Student: A glutamate on one helix of the target meets a run of residues from the nanobody's CDR2 loop. The target is a Streptococcaceae protein from a HicA family toxin-antitoxin system.

Target: MGKEKELQKIKDNPKSVTPERLESLCKKYGFMWKQGTNHSITSHALLEESYPIPRHKPIKPVYVKKVIKMIEKVIELEEGLSDER

Starting nanobody: QVQLQESGGGLVQAGGSLRLSCAASGTDFPPVLMGWYRQAPGKERELVASIYATGRTKYADSVKGRFTISRDNAKNTVYLQMNSLKPEDTAVYYCAVGLGPSRDGTIRYDYWGQGTQVTVSS

The predicted pose of the binder on its target:
Amino acid sequence: MGKEKELQKIKDNPKSVTPERLESLCKKYGFMWKQGTNHSITSHALLEESYPIPRHKPIKPVYVKKVIKMIEKVIELEEGLSDER
Amino acid sequence: QVQLQESGGGLVQAGGSLRLSCAASGTDFPPVLMGWYRQAPGKERELVASIYATGRTKYADSVKGRFTISRDNAKNTVYLQMNSLKPEDTAVYYCAVGLGPSRDGTIRYDYWGQGTQVTVSS
């Protein structure tokens, strides 16, 4: 249940989320996470745009909420894919 | 250049277990789709299990309840835990990945491993 439970916990309480905790969750959903000088940047193969997140601890809730929406969008997009059998 | 390294095959008695691993290298992102196919002599290659980057899975009916696919996106590695093995599971097992979808929303397995032999004796 690990990542689904963690996603819900962060969604229910986006305050006090560390960059490390959000990075770990993103990677479990297949995101890339690159740490720069002033921002971390996260991206996913299914999303057209990357998202910069300021490197403060904790991450402001507005950024956490946006990343959660991006994860939810990726889940939706994957369910819409057709794959070979 | 994407490369796939399979491991974990071998000989096992019926009722036993094996765990296959396949590490992908040379990708910019964790592959959107990873999976295992198998091919027995004289038969067509068939899908065994697939797993998406978010962890969503699919299984062939013949392996449901016995096999579990999983992945570690940080290591770009996919696993197949095979329990309650039967002689009918004897085959070469292939790891495969699809990096991402085409514009029509179709994703294909574009890269394949060399295969690892699994032999289940009665």
């Amino acid at each position: 249940m690990g990542k689904e439970k963690e996603l819900q916990k962060i969604k229910d309480n986006p305050k006090s989320v560390t960059p490390e905790r959000l990075e770990s969750l993103c990677k479990k959903y297949g995101f890339m996470w690159k740490q720069g000088t002033n921002h971390s940047i996260t991206s996913h193969a299914l999303l057209e745009e990357s998202y910069p997140i300021p490197r403060h601890k904790p991450i402001k809730p507005v950024y956490v909420k946006k990343v959660i929406k991006m994860i939810e969008k990726v889940i939706e997009l994957e369910e819409g894919l057709s794959d070979e059998r | 250049q994407v490369q796939l390294q399979e491991s974990g095959g071998g000989l096992v008695q019926a009722g036993g277990s094996l765990r296959l691993s396949c590490a992908a290298s040379g990708t910019d992102f964790p592959p959107v789709l990873m999976g295992w196919y198998r091919q027995a002599p004289g038969k067509e290659r068939e899908l065994v299990a697939s797993i998406y980057a978010t962890g969503r899975t699919k299984y062939a009916d013949s392996v449901k309840g016995r096999f579990t696919i999983s992945r570690d996106n940080a290591k770009n590695t996919v696993y197949l835990q095979m329990n309650s093995l039967k002689p009918e599971d004897t085959a070469v097992y292939y790891c495969a990945v699809g990096l991402g979808p085409s514009r029509d929303g179709t994703i294909r397995y574009d890269y394949w491993g060399q295969g690892t032999q699994v032999t289940v004796s009665s």

How do they fit together?

Tutor: Every structure and every effect on binding we discuss is predicted by computation, not measured. Numbering is sequential along each chain, with no antibody scheme. That glutamate is the target's Glu78. The binder's CDR1 lies against target Met32 and Ser43 to Leu46, while CDR3 follows the target's tail from Leu81 to Glu84. Each round edits the binder, starting from the baseline, the best design so far.

Student: The first round makes Ala53Phe and Arg56Thr. Ala53's backbone hydrogen-bonds to target Glu78, and Arg56 bonds to that glutamate's backbone. What happens?

Tutor: The pair comes out far behind in the prediction, with no reliable placement on the target. A phenyl ring may be too large at 53, though losing arginine could also matter.

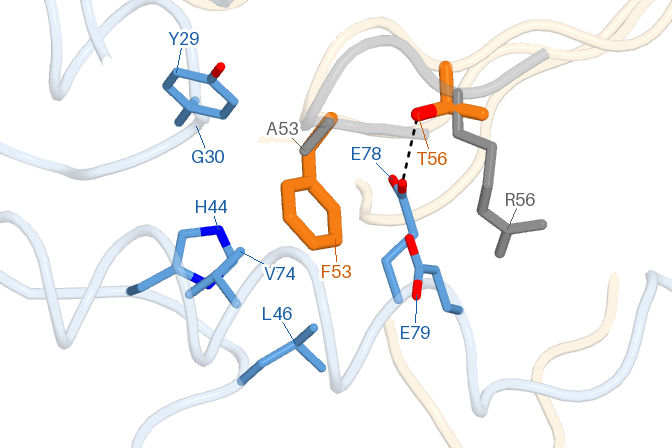
Ala53Phe and Arg56Thr, old side chains gray and new ones orange, with target residues including His44 and Glu78 in blue. Each close-up shows one of several predicted models, with close polar atoms joined by dashes; only those that persist from model to model count as bonds in the text.

Student: What about Tyr52Asn with Arg108Lys? Tyr52 rests against target Glu78 and Leu81 and hydrogen-bonds to Asp83, while Arg108 touches Glu84.

Tutor: Predicted affinity is much lower, and no convincing complex emerges. Lysine keeps the charge, so the missing aromatic ring is the likelier cause, but neither edit is tested alone.

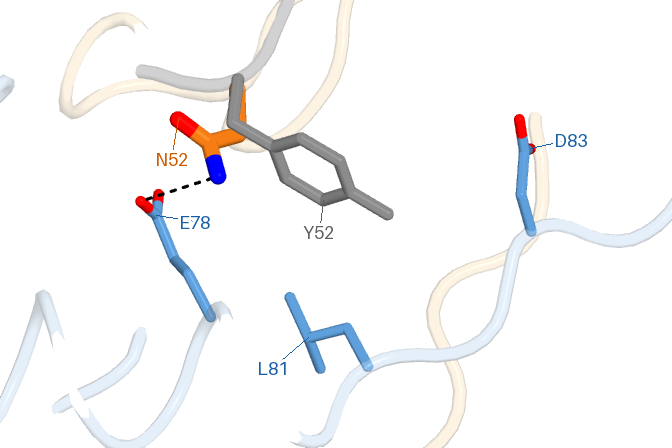
Tyr52Asn beside target Glu78, Leu81 and Asp83.

Student: And Val32Ile with Ala53Ser? Val32 touches target Leu46, and Ala53 has its backbone bond to Glu78.

Tutor: The modelled interface improves greatly, and both edits enter the baseline. Ile32 reaches target Ala45 as well as Leu46. Ser53 keeps the backbone bond, and its hydroxyl bonds to target His44 and Glu78. Fuller nonpolar packing and a small, well-placed polar group may both contribute.

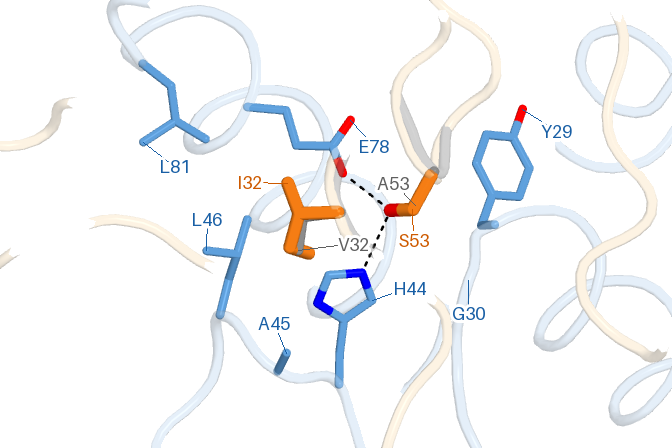
Val32Ile and Ala53Ser with target His44, Ala45, Leu46 and Glu78.

Student: Next come Ser53Gly and Gly55Ser. Ser53 has those bonds to target His44 and Glu78, and Gly55 only grazes Lys3.

Tutor: This design underperforms badly in silico, and its position is uncertain. Removing the hydroxyl at 53 may hurt, and moving a flexible glycine could reshape the loop.

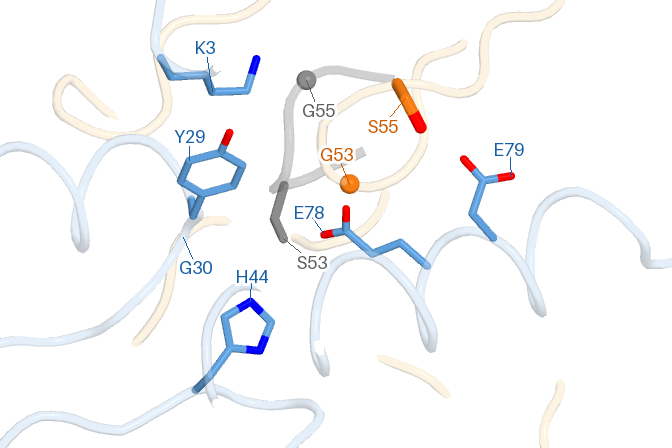
Ser53Gly and Gly55Ser near target Lys3, His44 and Glu78.

Student: How do Phe29Trp and Ile107Thr fare? Phe29 covers target Met32, Ser43, His44 and Ala45. Ile107 contacts Leu81 and Asp83 and pairs with Ser82, backbone to backbone.

Tutor: Together they are predicted to be harmful. Trp29 retains only target Met32 and Ala45, and Thr107 only the backbone bond. The larger ring may fit less snugly, while threonine offers less nonpolar surface.

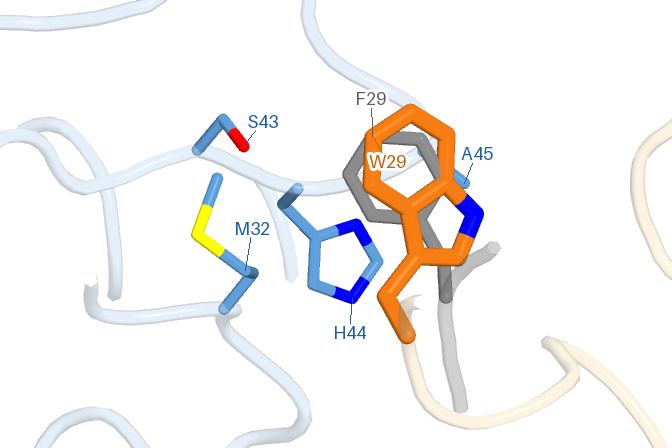
Phe29Trp with target Met32, Ser43, His44 and Ala45.

Student: Then Thr54Val and Thr106Ile? Thr54 nestles against target Tyr29, Val74, Ile75 and Glu78. Its backbone bonds to Lys3 and Glu78, and its hydroxyl to Glu78. Binder Thr106 just brushes Ser82.

Tutor: The modelled interface deteriorates. Val54 keeps the packing and backbone bonds without the hydroxyl bond, Ile106 leans on target Ser82, and binder Tyr52 loses its bond to Asp83. Perhaps purely nonpolar bulk sits poorly beside the charged Glu78.

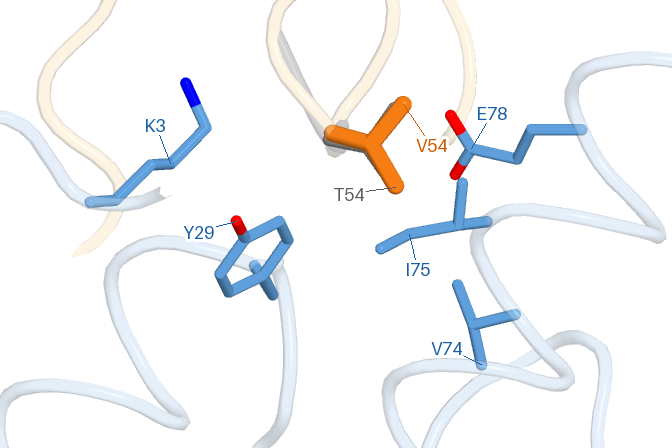
Thr54Val among target Tyr29, Val74, Ile75 and Glu78.

Student: Suppose those same threonines, with the same contacts, get Thr54Ser and Thr106Pro?

Tutor: That comes out far behind in the prediction. Ser54 still bonds to target Glu78 but gives up the packing and the Lys3 bond. Pro106 contacts target Ser82 and Glu84, while binder Gly105 loses its backbone pairing with Ser82. Rigid proline may distort CDR3, though either edit could be responsible.

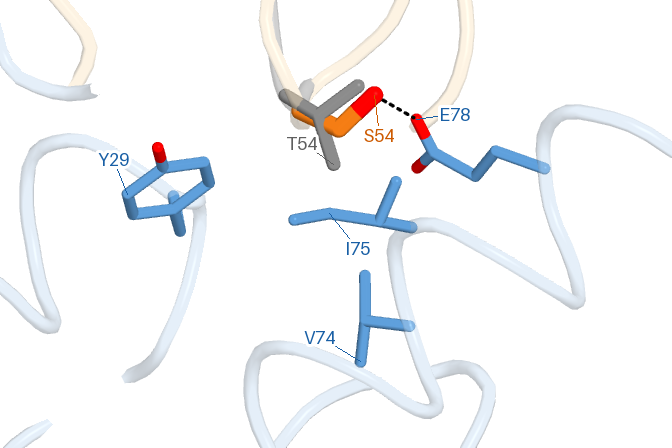
Thr54Ser with target Tyr29, Val74, Ile75 and Glu78.

Student: What of Phe29Leu and Tyr52Asp? The old rings lie on the target's Met32 patch and on Glu78 and Leu81, respectively.

Tutor: Predicted affinity is far lower, with no trustworthy arrangement to inspect. Both rings are gone, and the new aspartate may be repelled by target Glu78 and Asp83.

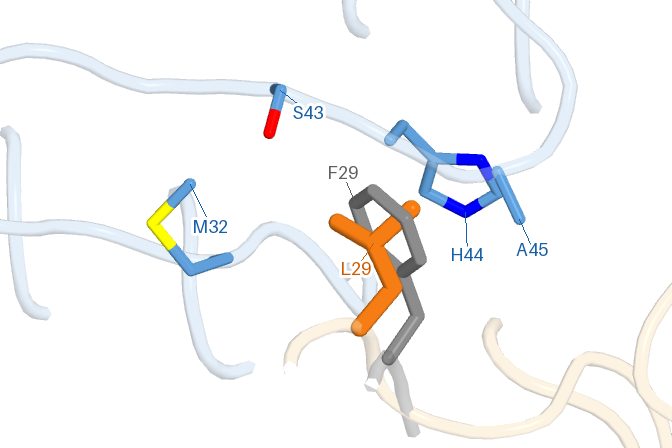
Phe29Leu beside target Met32, Ser43, His44 and Ala45.

Student: And Leu33Val with Thr106Ile? Leu33 has only marginal contact with target Asp83, as Thr106 does with Ser82.

Tutor: The pair is predicted to be harmless but no better, so the baseline stays. Val33 meets target Asp83, and Ile106 meets Glu84. Binder Tyr37 gains a hydrogen bond to Glu84's backbone, and binder Ser50 and Tyr52 gain bonds to Asp83, but Tyr52 leaves Leu81. The gains and the loss may cancel.

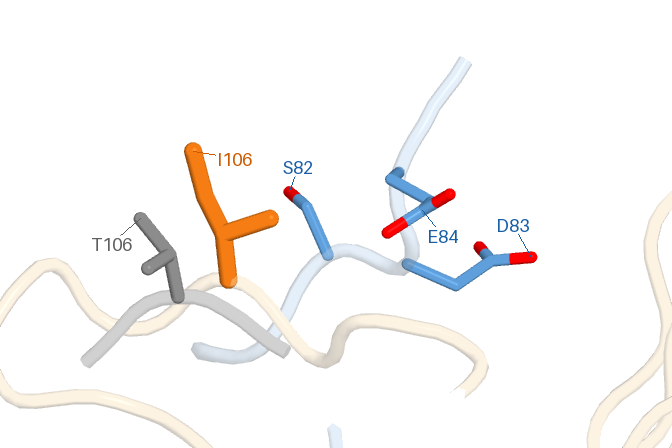
Thr106Ile near target Ser82, Asp83 and Glu84.

Student: This round makes Tyr52Thr and Thr54Asn. Tyr52 spans target Glu78, Leu81 and Asp83, and Thr54 sits by Tyr29, Val74, Ile75 and Glu78.

Tutor: It underperforms severely in silico, leaving no dependable geometry. Threonine probably cannot cover what the ring covers, though Asn54 may share the blame.

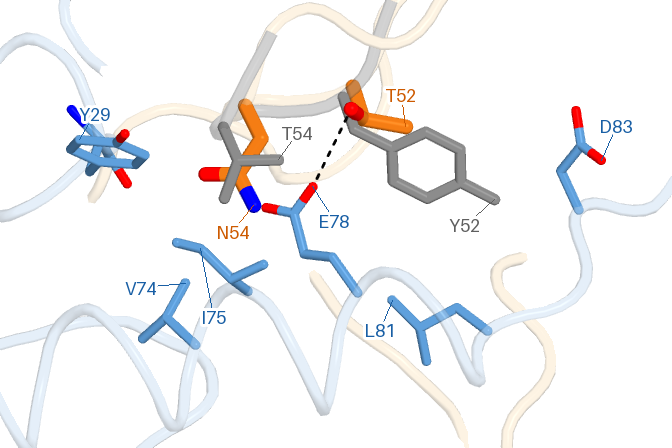
Tyr52Thr and Thr54Asn with target Tyr29, Glu78, Leu81 and Asp83.

Student: How about Pro101Val and Ile107Leu? Pro101 touches target Leu46 and Leu81, and Ile107 lies along Leu81 to Asp83.

Tutor: Predicted affinity is lower. Both new residues keep target Leu81, but Val101 loses Leu46 and Leu107 loses Asp83, despite adding a backbone bond to Glu84. Binder Tyr52's bond to Asp83 also goes. Shape seems to matter here beyond simple hydrophobicity.

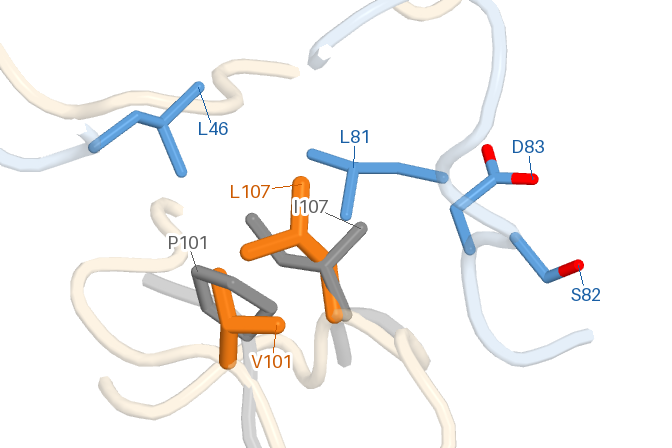
Pro101Val and Ile107Leu beside target Leu46, Leu81, Ser82 and Asp83.

Student: What follows from Ser53Ala and Thr106Asn? Ser53 bonds to target His44 and Glu78, while Thr106 skims Ser82.

Tutor: They come out behind in the prediction. Ala53 keeps only its backbone bond, and Asn106 is as peripheral as threonine. That suggests the serine hydroxyl is useful, although the second edit prevents a clean test.

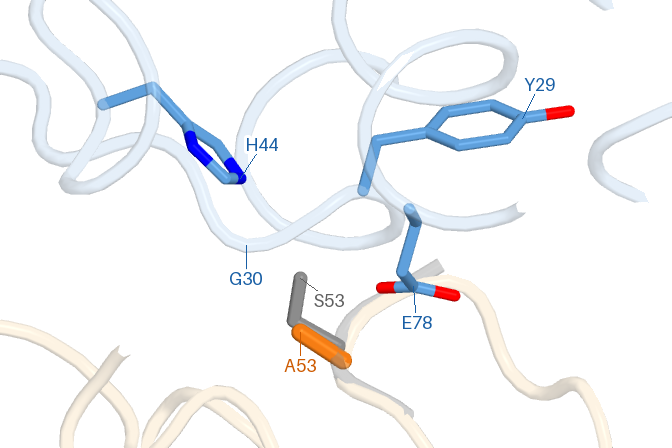
Ser53Ala near target His44 and Glu78.

Student: And Tyr52Trp with Thr54Leu, where tyrosine contacts target Glu78, Leu81 and Asp83, and threonine occupies the patch by Tyr29?

Tutor: The combination is predicted to be harmful. Trp52 spreads onto target Ser82 and Leu54 keeps the packing, but neither makes a side-chain hydrogen bond. Binder Ser53 loses its bond to His44, and binder Asn73 its bond to the Lys27 backbone. The added bulk may displace these neighbours.

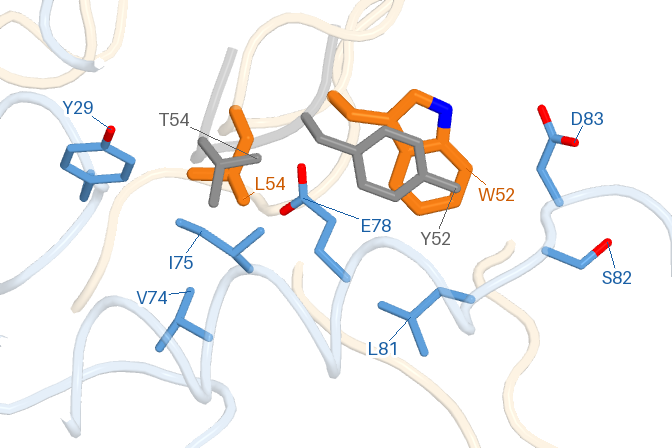
Tyr52Trp and Thr54Leu among target Tyr29, Glu78, Leu81 and Ser82.

Student: Next are Asp28Leu and Gly55Glu. The old residues hardly reach target Met32 and Lys3, respectively.

Tutor: The design underperforms in silico. Leu28 remains marginal, while Glu55 lies against target Lys3 and forms a salt bridge. These contacts don't explain the decline, though the loop may prefer glycine's flexibility.

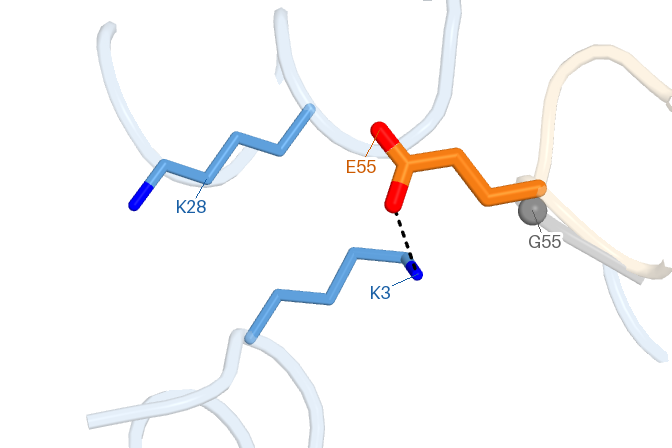
Gly55Glu with target Lys3 and Lys28.

Student: What about Arg56Asn and Gly105Val? Arg56 bonds to target Glu78's backbone, and Gly105 pairs with Ser82's.

Tutor: Here the modelled interface deteriorates. Asn56 finds no lasting partner, while Val105 keeps the pairing. Binder Ile107 and Arg108 gain contacts with Glu84, and binder Tyr52 loses its Asp83 bond. Losing a long, positive side chain near an acidic surface may be the cost, or valine may strain CDR3.

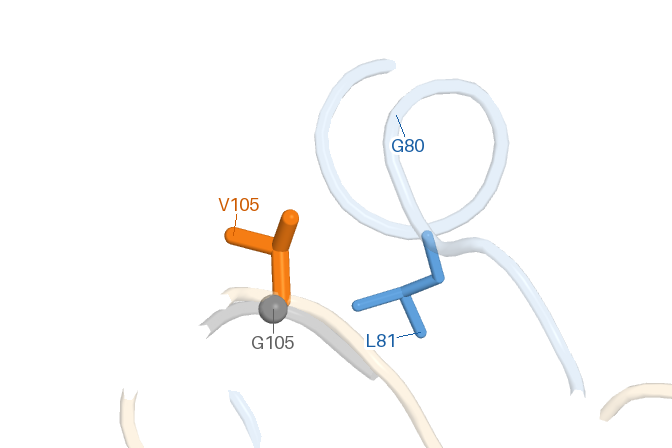
Gly105Val beside target Gly80 and Leu81.

Student: And Thr54Ala with Arg56Lys? Thr54 touches target Tyr29, Val74 and Ile75 and bonds to Lys3 and Glu78, while Arg56 holds Glu78's backbone.

Tutor: This pair outperforms the baseline in silico and is kept. Ala54 retains just the target Tyr29 contact and the backbone bond to Glu78. Lys56 lightly brushes target Glu78, Glu79 and Leu81, and binder Ile107 comes off Leu81. The sparser contacts don't account for the gain. A small residue may let the loop settle while lysine preserves the charge, but neither edit is isolated.

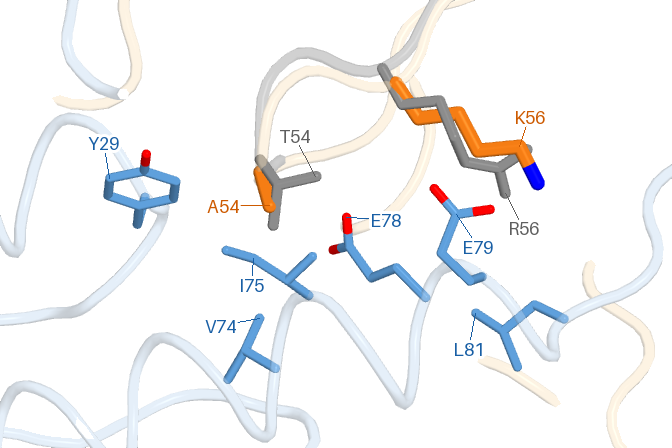
Thr54Ala and Arg56Lys with target Tyr29, Glu78, Glu79 and Leu81.

Student: Which design is best overall?

Tutor: The one carrying Val32Ile, Ala53Ser, Thr54Ala and Arg56Lys. It comes out far ahead of the start in the prediction, with moderate confidence in its modelled interface.

Final nanobody: QVQLQESGGGLVQAGGSLRLSCAASGTDFPPILMGWYRQAPGKERELVASIYSAGKTKYADSVKGRFTISRDNAKNTVYLQMNSLKPEDTAVYYCAVGLGPSRDGTIRYDYWGQGTQVTVSS

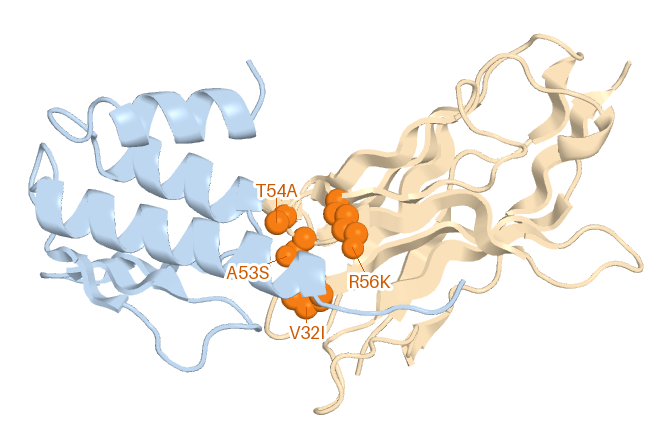
The whole final complex, target pale blue and binder pale orange, with side chains that differ from the start as orange spheres.

Student: So what does this target want from a binder?

Tutor: Edits come in pairs, so preferences at single positions are inferences. Around target Glu78, the predictions favor a binder with tyrosine at 52, a small hydroxyl at 53 that also reaches His44, and alanine at 54 together with lysine at 56. In CDR1, they favor Phe29 on the target's Met32 patch and Ile32 against Ala45 and Leu46.

In CDR3, the favored model has Pro101 bridging target Leu46 and Leu81, and the Gly105 and Ile107 backbones pairing with target Ser82. Binder Lys58 and Arg108 form salt bridges with target Asp83 and Glu84, and framework Asn73 holds the target backbone at Lys27 and Lys28.

The predictions disfavor designs that replace the rings at 29 or 52, add bulk at 53 to 55, drop the positive charge at 56, or put proline at 106. They appear to reward a compact, well-fitting CDR2 more than extra contacts.